Editing a nanobody against a molybdopterin synthase subunit

The surface this nanobody covers is a mostly hydrophobic patch of beta strands and neighboring loops, with a polar turn on one side and the protein's C-terminal tail on the other. It belongs to the molybdopterin synthase sulfur carrier subunit of Aliicoccus persicus. All structures here are computed, and each effect on binding is a prediction from a model's assessment of the interface, not a measurement.

The target sequence is: MKVLLFAGLKQKVGREFIDIPVEQSLEVSALRENIEEIAPTLNGEVYMVAVNENFVRADYRVQKEDTVALIPPVSGG

The starting nanobody is: QVQLVESGGGLVQAGGSLRLSCAASGSIISDNLVGWYRQAPGKQRELVAAIHGEEFTGYADSVKGRFTLSRDNAKNTVYLQMNSLKPEDTAVYYCNVQADDDYWGQGTQVTVSS

Folding the sequences together gives this model.
Amino acid sequence: MKVLLFAGLKQKVGREFIDIPVEQSLEVSALRENIEEIAPTLNGEVYMVAVNENFVRADYRVQKEDTVALIPPVSGG
Amino acid sequence: QVQLVESGGGLVQAGGSLRLSCAASGSIISDNLVGWYRQAPGKQRELVAAIHGEEFTGYADSVKGRFTLSRDNAKNTVYLQMNSLKPEDTAVYYCNVQADDDYWGQGTQVTVSS
Repeated sequence: MKVLLFAGLKQKVGREFIDIPVEQSLEVSALRENIEEIAPTLNGEVYMVAVNENFVRADYRVQKEDTVALIPPVSGG
Repeated sequence: QVQLVESGGGLVQAGGSLRLSCAASGSIISDNLVGWYRQAPGKQRELVAAIHGEEFTGYADSVKGRFTLSRDNAKNTVYLQMNSLKPEDTAVYYCNVQADDDYWGQGTQVTVSS
């Protein structure tokens, strides 16, 4: 599963995406744990998860073929 | 210095449509994460839709299927087509570009009457 990174998240990881091995499906909460294990510079970062063009919550189930992106927070206005 | 200018807001009846524009004074649309945010009185600002290049477009669940993002790189502009508008869509809409810094427009008011 390819996870797209933008802006400050891309800068922290130094890559435009990361690959997460997914056999079938998992909840976004578990996906976050896997992402942060592979990219520890994201530990404690606030971001939204987008799956197949939807911004989703922690209990959403991601499928192996899904497109995933992390949306960094904007600076507090 | 890059400036963002939103336009296209206004008063519309429920079920109506509006198209918001976000015009940038420089070439920052094509290579950066561009988002539309909205804030209703007394509520937190929320991300409505975002686009990055040709590889990513995303929407909040509350607007998916009704709102469509598009861009015109030659004009340095991003559009938000808003269809089937509801009173709950009433807010100030802000354009944001996350480049080296966060760039914000001034906001454009959208008011949907029942």

Numbering runs sequentially along each chain, with no antibody scheme, and residues belong to the binder unless marked as the target's. At the start, L33 in CDR1 and H52 and F56 in CDR2 gather around target F6. The backbone of Y59 pairs with the target's polar turn, while CDR3 and the framework residues Y37 and W104 meet the tail. Each candidate is made from the running best and compared with it.

What happens with L33F in CDR1 and G58A in CDR2?

Result: The pair is predicted to stabilize the complex and gives a new running best. F33 keeps leucine's contacts with target F6 and P72, and its broader ring also reaches target I71. Where glycine only grazes target E53 and F55, alanine rests against them. Nearby, A50 and A60 settle onto target F55 and D61 hydrogen bonds to target N54, though Q98 leaves target V74. Fuller packing probably explains the gain, but neither edit can be credited alone.

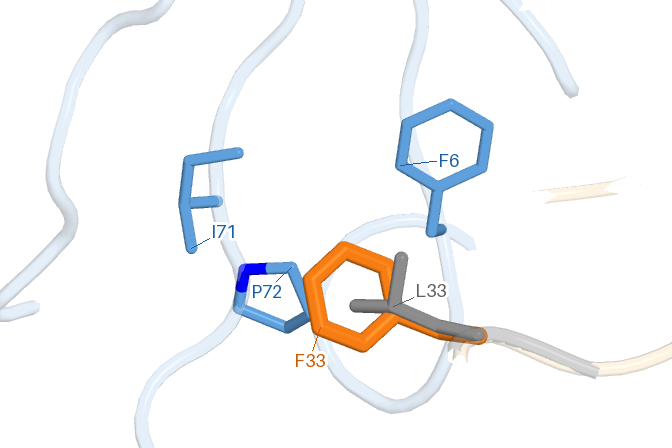
L33F beside target F6, I71 and P72, with the old side chain gray, the new one orange and target residues blue. Throughout, dashed lines are the polar contacts of just the one model drawn; the text goes by what most predictions agree on, which may be fewer bonds.

How do the CDR2 edits E55V and Y59K fare?

Result: This is a large predicted loss, and the model cannot place the nanobody reliably. In the running best, E55 only brushes target L4 and F6, while Y59 makes backbone hydrogen bonds with target E53 and F55. Lysine has the same backbone groups, so those bonds alone do not explain the loss.

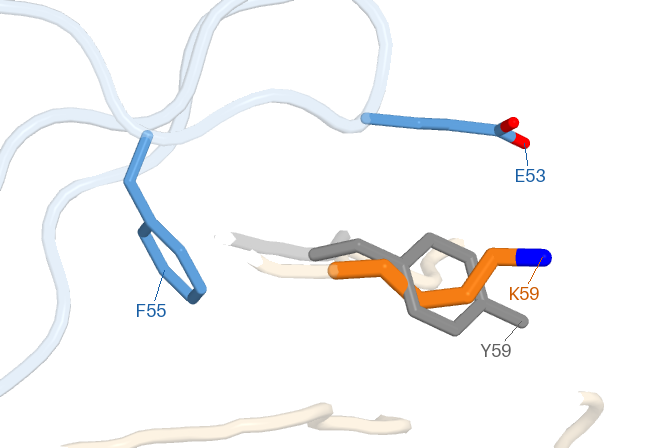
Y59K with target E53 and F55.

What about T57N and A58S, neighbors in CDR2?

Result: The candidate is far less likely to bind, by the model, and has no dependable bound arrangement. T57 has little contact beyond a light touch on target E53, but A58 fits against target E53 and F55. Serine may bring a hydroxyl into a snug space with no partner for it, although the asparagine could also contribute.

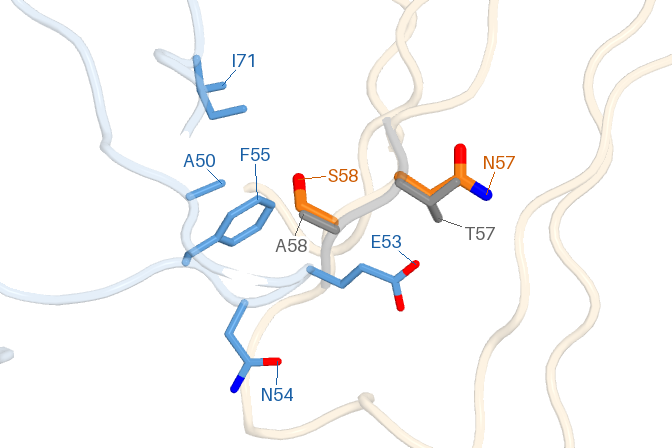
A58S and T57N near target A50, E53, F55 and I71.

What comes of combining F33L with T57K?

Result: The edits are predicted to be harmless but no real help, so the running best stays. Leucine gives up target I71, and lysine, like threonine, hardly meets target E53. A60 slips off target F55, and Q98 trades target P72 for target V74. The ring at 33 seems dispensable here, unless the lysine offsets its removal.

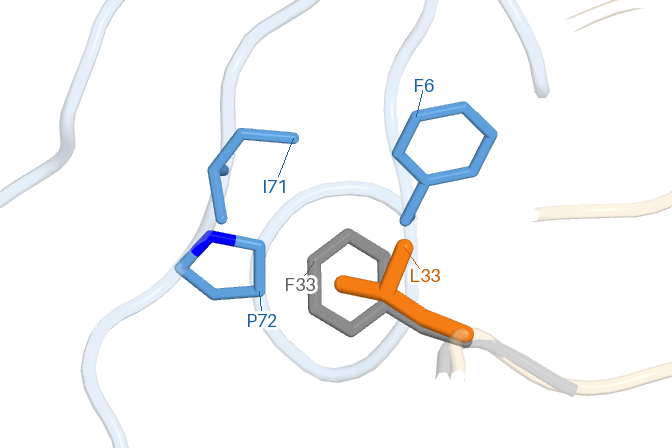
F33L with target F6, I71 and P72.

How does CDR2 respond to A50V and F56S?

Result: The edits are predicted to destabilize the complex severely, leaving its geometry uncertain. Before the change, F56 lies across target F6, A50, A69 and I71, and the binder's own A50 touches target F55. A small, polar serine probably leaves that hydrophobic patch uncovered, and valine may add crowding.

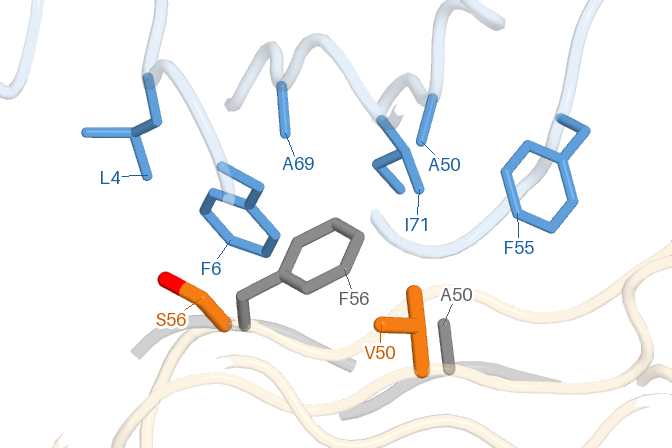
F56S and A50V among target F6, A50, F55, A69 and I71.

What do F56W, A58Y and Y59H do together?

Result: They are predicted to be very harmful, and no credible complex emerges. The edits enlarge the ring on the target's hydrophobic patch, replace the methyl beside target E53 and F55 with a ring, and alter the residue that pairs with the target's backbone. Excess bulk is a plausible cause, though it cannot be traced to one edit.

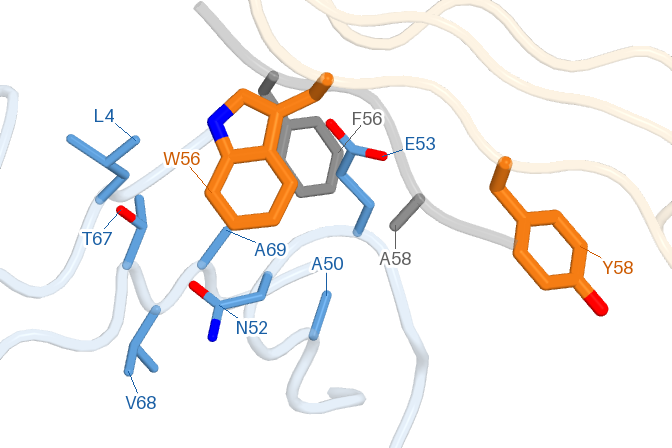
F56W and A58Y near target L4, A50, E53 and A69.

What follows from A50M and F56D, with N96V in CDR3?

Result: A steep predicted loss follows, with no trustworthy placement of the binder. Aspartate puts a charge where F56 covers target A69 and I71, and burying a charge among nonpolar groups is usually costly. Methionine also needs more room than A50 beside target F55. N96 only skims target V74, so its part is unclear.

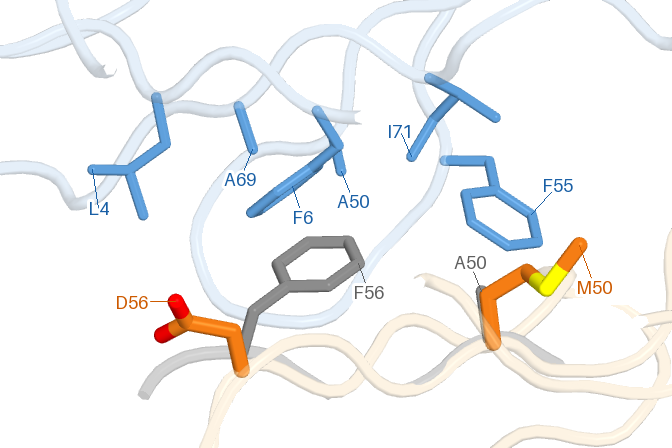
F56D and A50M, laid onto the earlier design's pose, with target F6, F55, A69 and I71.

How do F33L, Y59L and Q98M, one in each CDR, turn out?

Result: By the model, binding becomes much less likely. M98 adds target V74 to glutamine's contacts with target A7 and P72, but L33 loses target P72. L59 keeps the backbone bond to target E53 and drops the one to target F55. A50 and A60 also leave target F55, and D61 loses its bond to target N54. Loosening along the polar turn appears to outweigh the added tail contact.

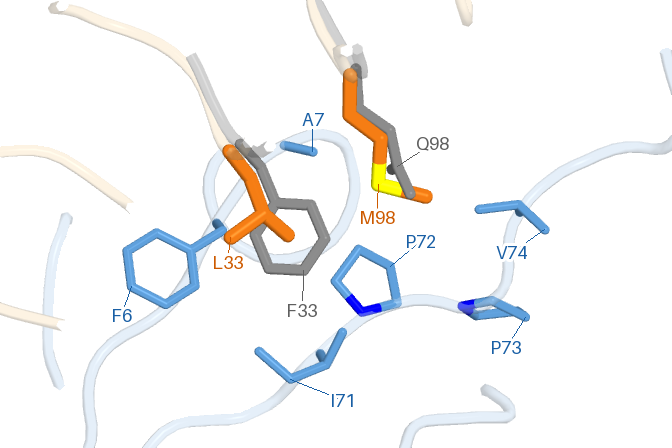
Q98M and F33L with target F6, A7, I71, P72 and V74.

And if Q98M comes with T57N and Y59W?

Result: The combination is predicted to be harmful. W59 retains the backbone pairing and leans on target E53, M98 again reaches target V74, and N57 stays at the margin. These contacts do not explain the loss. Since the complex still forms in the model with N57, serine at 58 becomes the likelier culprit in the earlier T57N and A58S candidate.

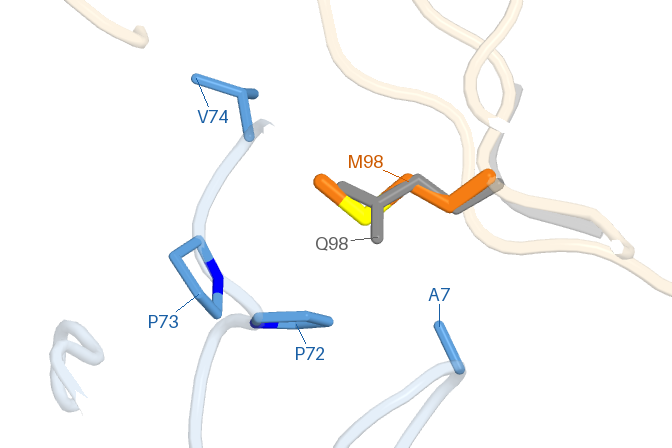
Q98M beside target A7, P72, P73 and V74.

What is the effect of T57K with A58V?

Result: The pair is predicted to destabilize the complex greatly. K57 now presses on target E53, and V58 adds target A50, N54 and I71 to alanine's contacts. Yet target F55 loses its backbone bond with Y59 and its packing with the binder's A50 and A60. The branched valine seems to act as a wedge, touching more of the target while pushing its neighbors away.

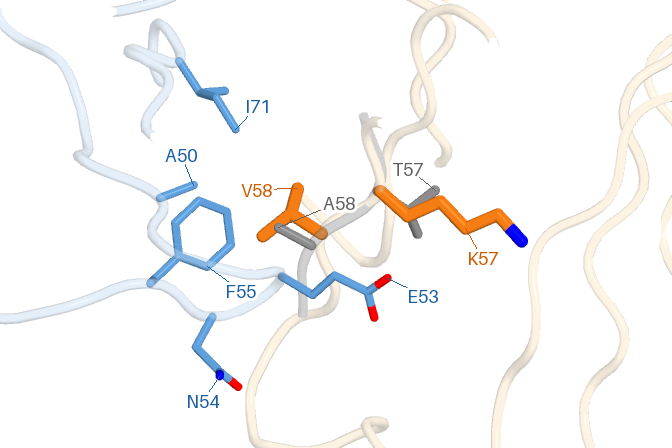
A58V and T57K with target A50, E53, N54, F55 and I71.

What happens with T57R in CDR2 and D101R in CDR3?

Result: This is a predicted gain, and both edits enter the running best. The contacts offer no clear reason: R57 grazes target E53 much as threonine does, and position 101 has no lasting target contact before or after. Added positive charge may suit a target that is acidic overall, but the edits are not tested separately.

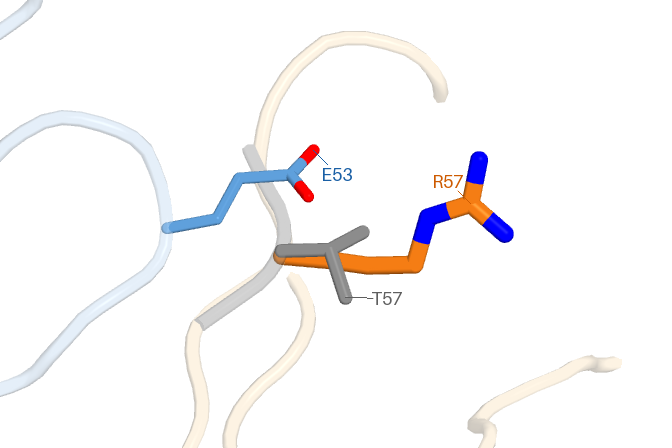
T57R next to target E53.

How does the nanobody take F33P and F56L?

Result: It is much less likely to bind, by the model, which finds no convincing way to dock it. The edits remove the rings that share target F6 and I71. Leucine is hydrophobic but lacks phenylalanine's flat face, and proline may distort the CDR1 backbone, so either could be responsible.

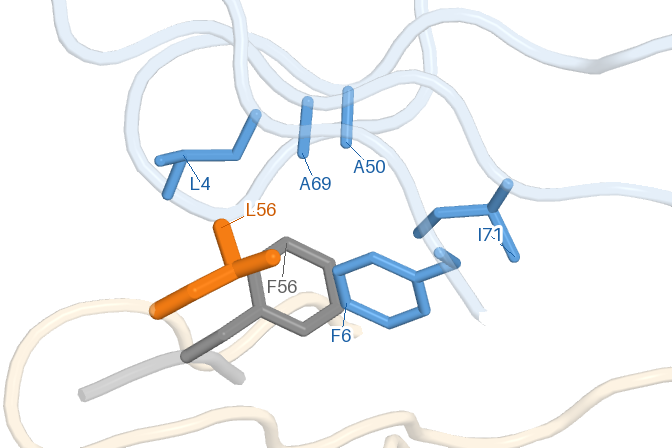
F56L with target L4, F6, A50, A69 and I71.

What about the consecutive edits R57S, A58L and Y59S?

Result: The predicted loss is large, and the binder's position is left unresolved. This stretch normally runs along target E53 and F55. Leucine probably overfills alanine's space, while the serines remove a positive charge and an aromatic side chain from either side of it.

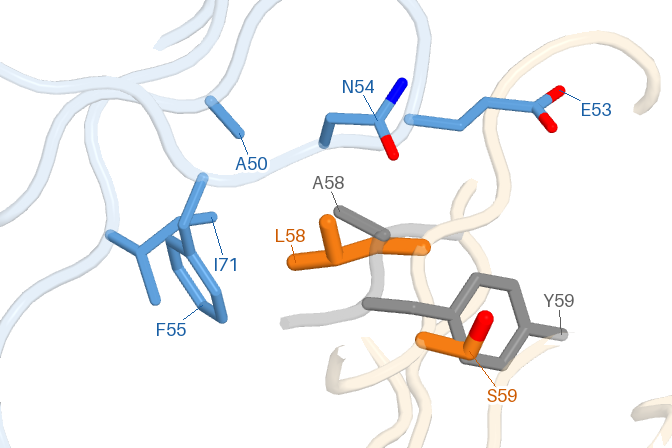
A58L and Y59S near target A50, E53, F55 and I71.

What do E54D and Y59F in CDR2 bring, along with D102E in CDR3?

Result: They are predicted to be helpful, and all three carry forward into the running best. The longer E102 keeps aspartate's hydrogen bonds to target S75 and also lies against target V74. Q98 gains a hydrogen bond to the backbone of target P73. F59 preserves the backbone pairing, position 54 still makes no steady contact, and A60 leaves target F55. A closer fit to the tail is a reasonable, unproven explanation.

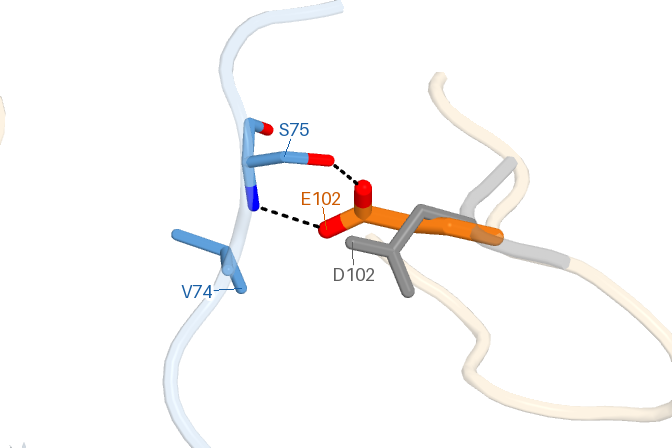
D102E beside target V74 and S75.

How do F56I and A58K compare?

Result: The model predicts strong destabilization and settles on no reliable complex. Isoleucine may cover target F6, A69 and I71 less well than a flat ring does. Lysine, meanwhile, brings a long, charged chain to the spot where alanine's methyl meets target E53 and F55.

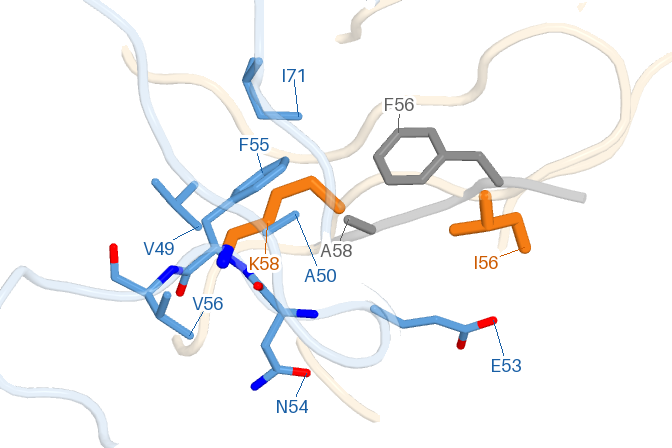
A58K and F56I, laid onto the earlier design's pose, with target A50, E53, F55 and I71.

What if F33L and F59Y accompany E102S?

Result: Together they are predicted to be very harmful. L33 loses target I71, while Y59 keeps the backbone pairing. The short S102 gives up glutamate's packing and hydrogen bonds at the tail, scarcely reaching target S75, and Q98 loses its bond to target P73. Since L33 and Y59 are tolerated together earlier, suspicion falls mainly on the serine.

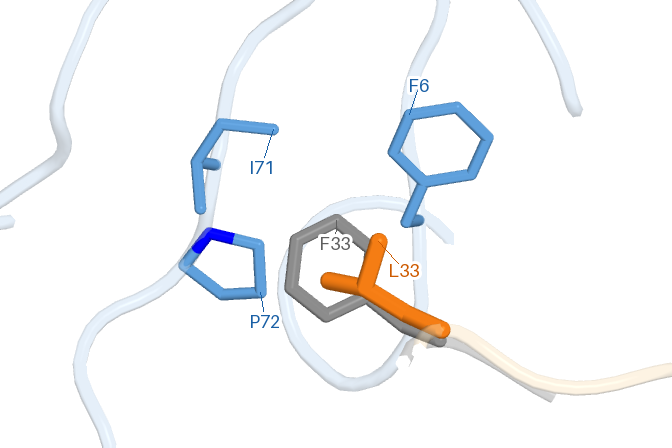
F33L shown against target F6, I71 and P72.

Where do A58V, F59Y and the CDR3 edit A99S lead?

Result: They lead to a heavy predicted loss. Unlike alanine, S99 makes a backbone hydrogen bond to target Q11, and V58 extends to target A50 and N54. But target F55 again loses its backbone bond with position 59 and its contact with the binder's A50. The bond from D61 to target N54 and the packing of E102 on target S75 also go. The repeated pattern supports reading valine as a wedge.

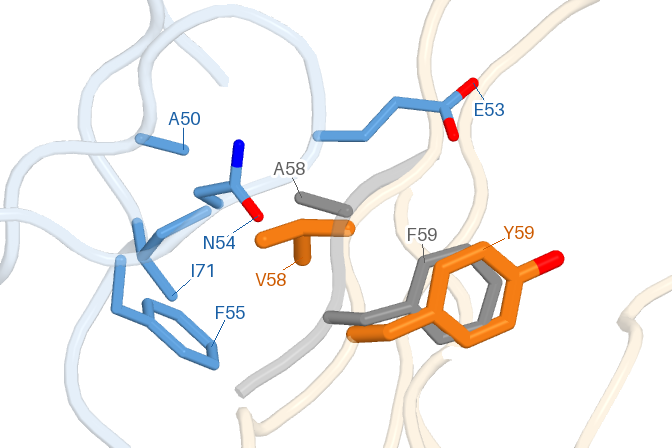
A58V and F59Y with target A50, E53, N54 and F55.

What is the outcome of R57P, F59Y and E102D?

Result: Binding is far less likely, by the model, and no clear arrangement survives. Y59 and D102 bond to the target's turn and tail in earlier running bests, which makes proline the main suspect. Although R57 has only a glancing contact with target E53, proline's constrained backbone could misalign F56 and A58 on either side.

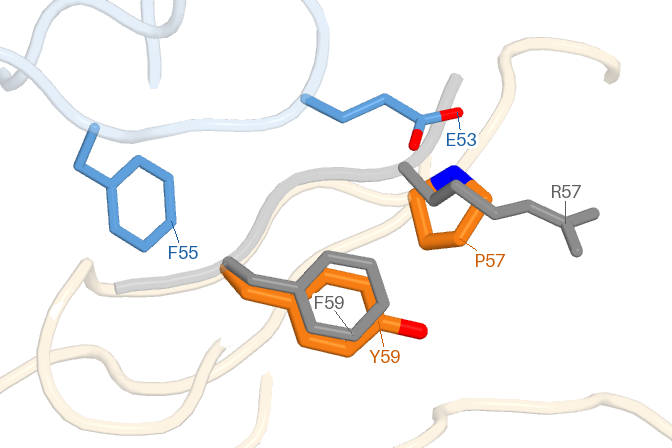
F59Y and R57P beside target E53 and F55.

How do F56Y, A58T and E102Y fare?

Result: These edits are predicted to destabilize the complex sharply, with no well-defined fit. Tyrosine brings a hydroxyl to F56's nonpolar patch, threonine adds a branch beside target E53 and F55, and Y102 removes the carboxylate that suits target S75. Any of these could contribute.

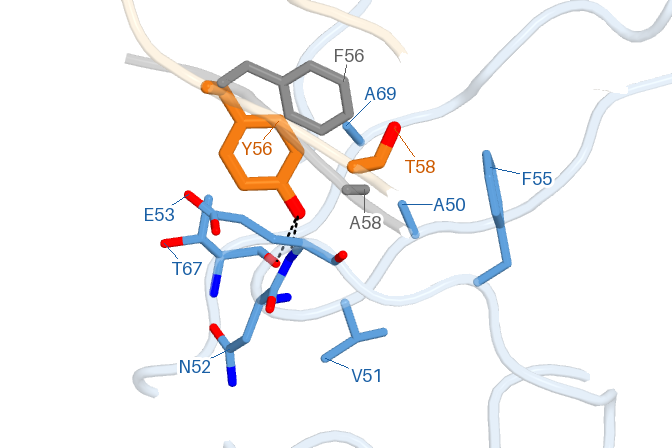
F56Y and A58T near target A50, E53, F55 and A69.

The best design overall is the candidate that adds E54D, Y59F and D102E to the earlier L33F, G58A, T57R and D101R. By the model, it is far more likely to bind than the starting nanobody, and its interface is predicted with confidence.

Its sequence is: QVQLVESGGGLVQAGGSLRLSCAASGSIISDNFVGWYRQAPGKQRELVAAIHGDEFRAFADSVKGRFTLSRDNAKNTVYLQMNSLKPEDTAVYYCNVQADREYWGQGTQVTVSS

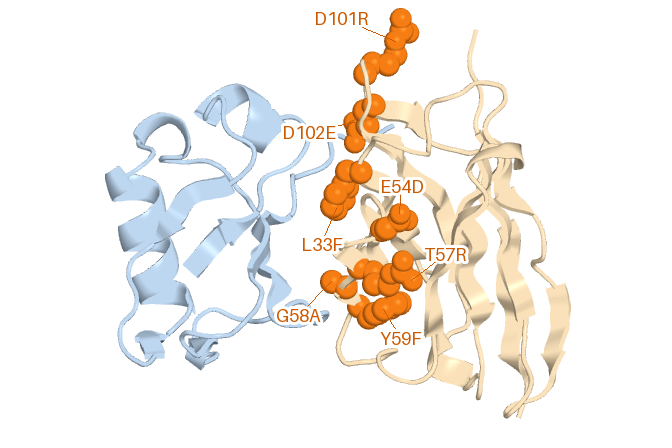
The whole final complex, with the target pale blue, the binder pale orange and side chains that differ from the start as orange spheres.

Against this target, the predictions favor aromatic cover for the patch around target F6 and I71, supplied by F33, H52 and F56. Every candidate that replaces F56 fares far worse, whether with an aliphatic, polar or larger aromatic side chain, though each carries other edits too. Position 33 appears more forgiving and can accept leucine.

Along the polar turn, the predictions favor alanine at 58 and phenylalanine or tyrosine at 59, with the backbone paired to target E53 and F55. L47 and a small A50 lie against target F55, while D61 and K64 hydrogen bond to target N54. At the tail, they favor an acidic residue at 102, glutamate in the best design, bonding to target S75, with Q98 at target P73 and Y37 and W104 on target V74. Arginines at 57 and 101 may help from the periphery. The changes to avoid, on these predictions, are anything larger than alanine at 58, proline at 33 or 57, and extra side-chain contact that comes at the cost of the backbone pairing.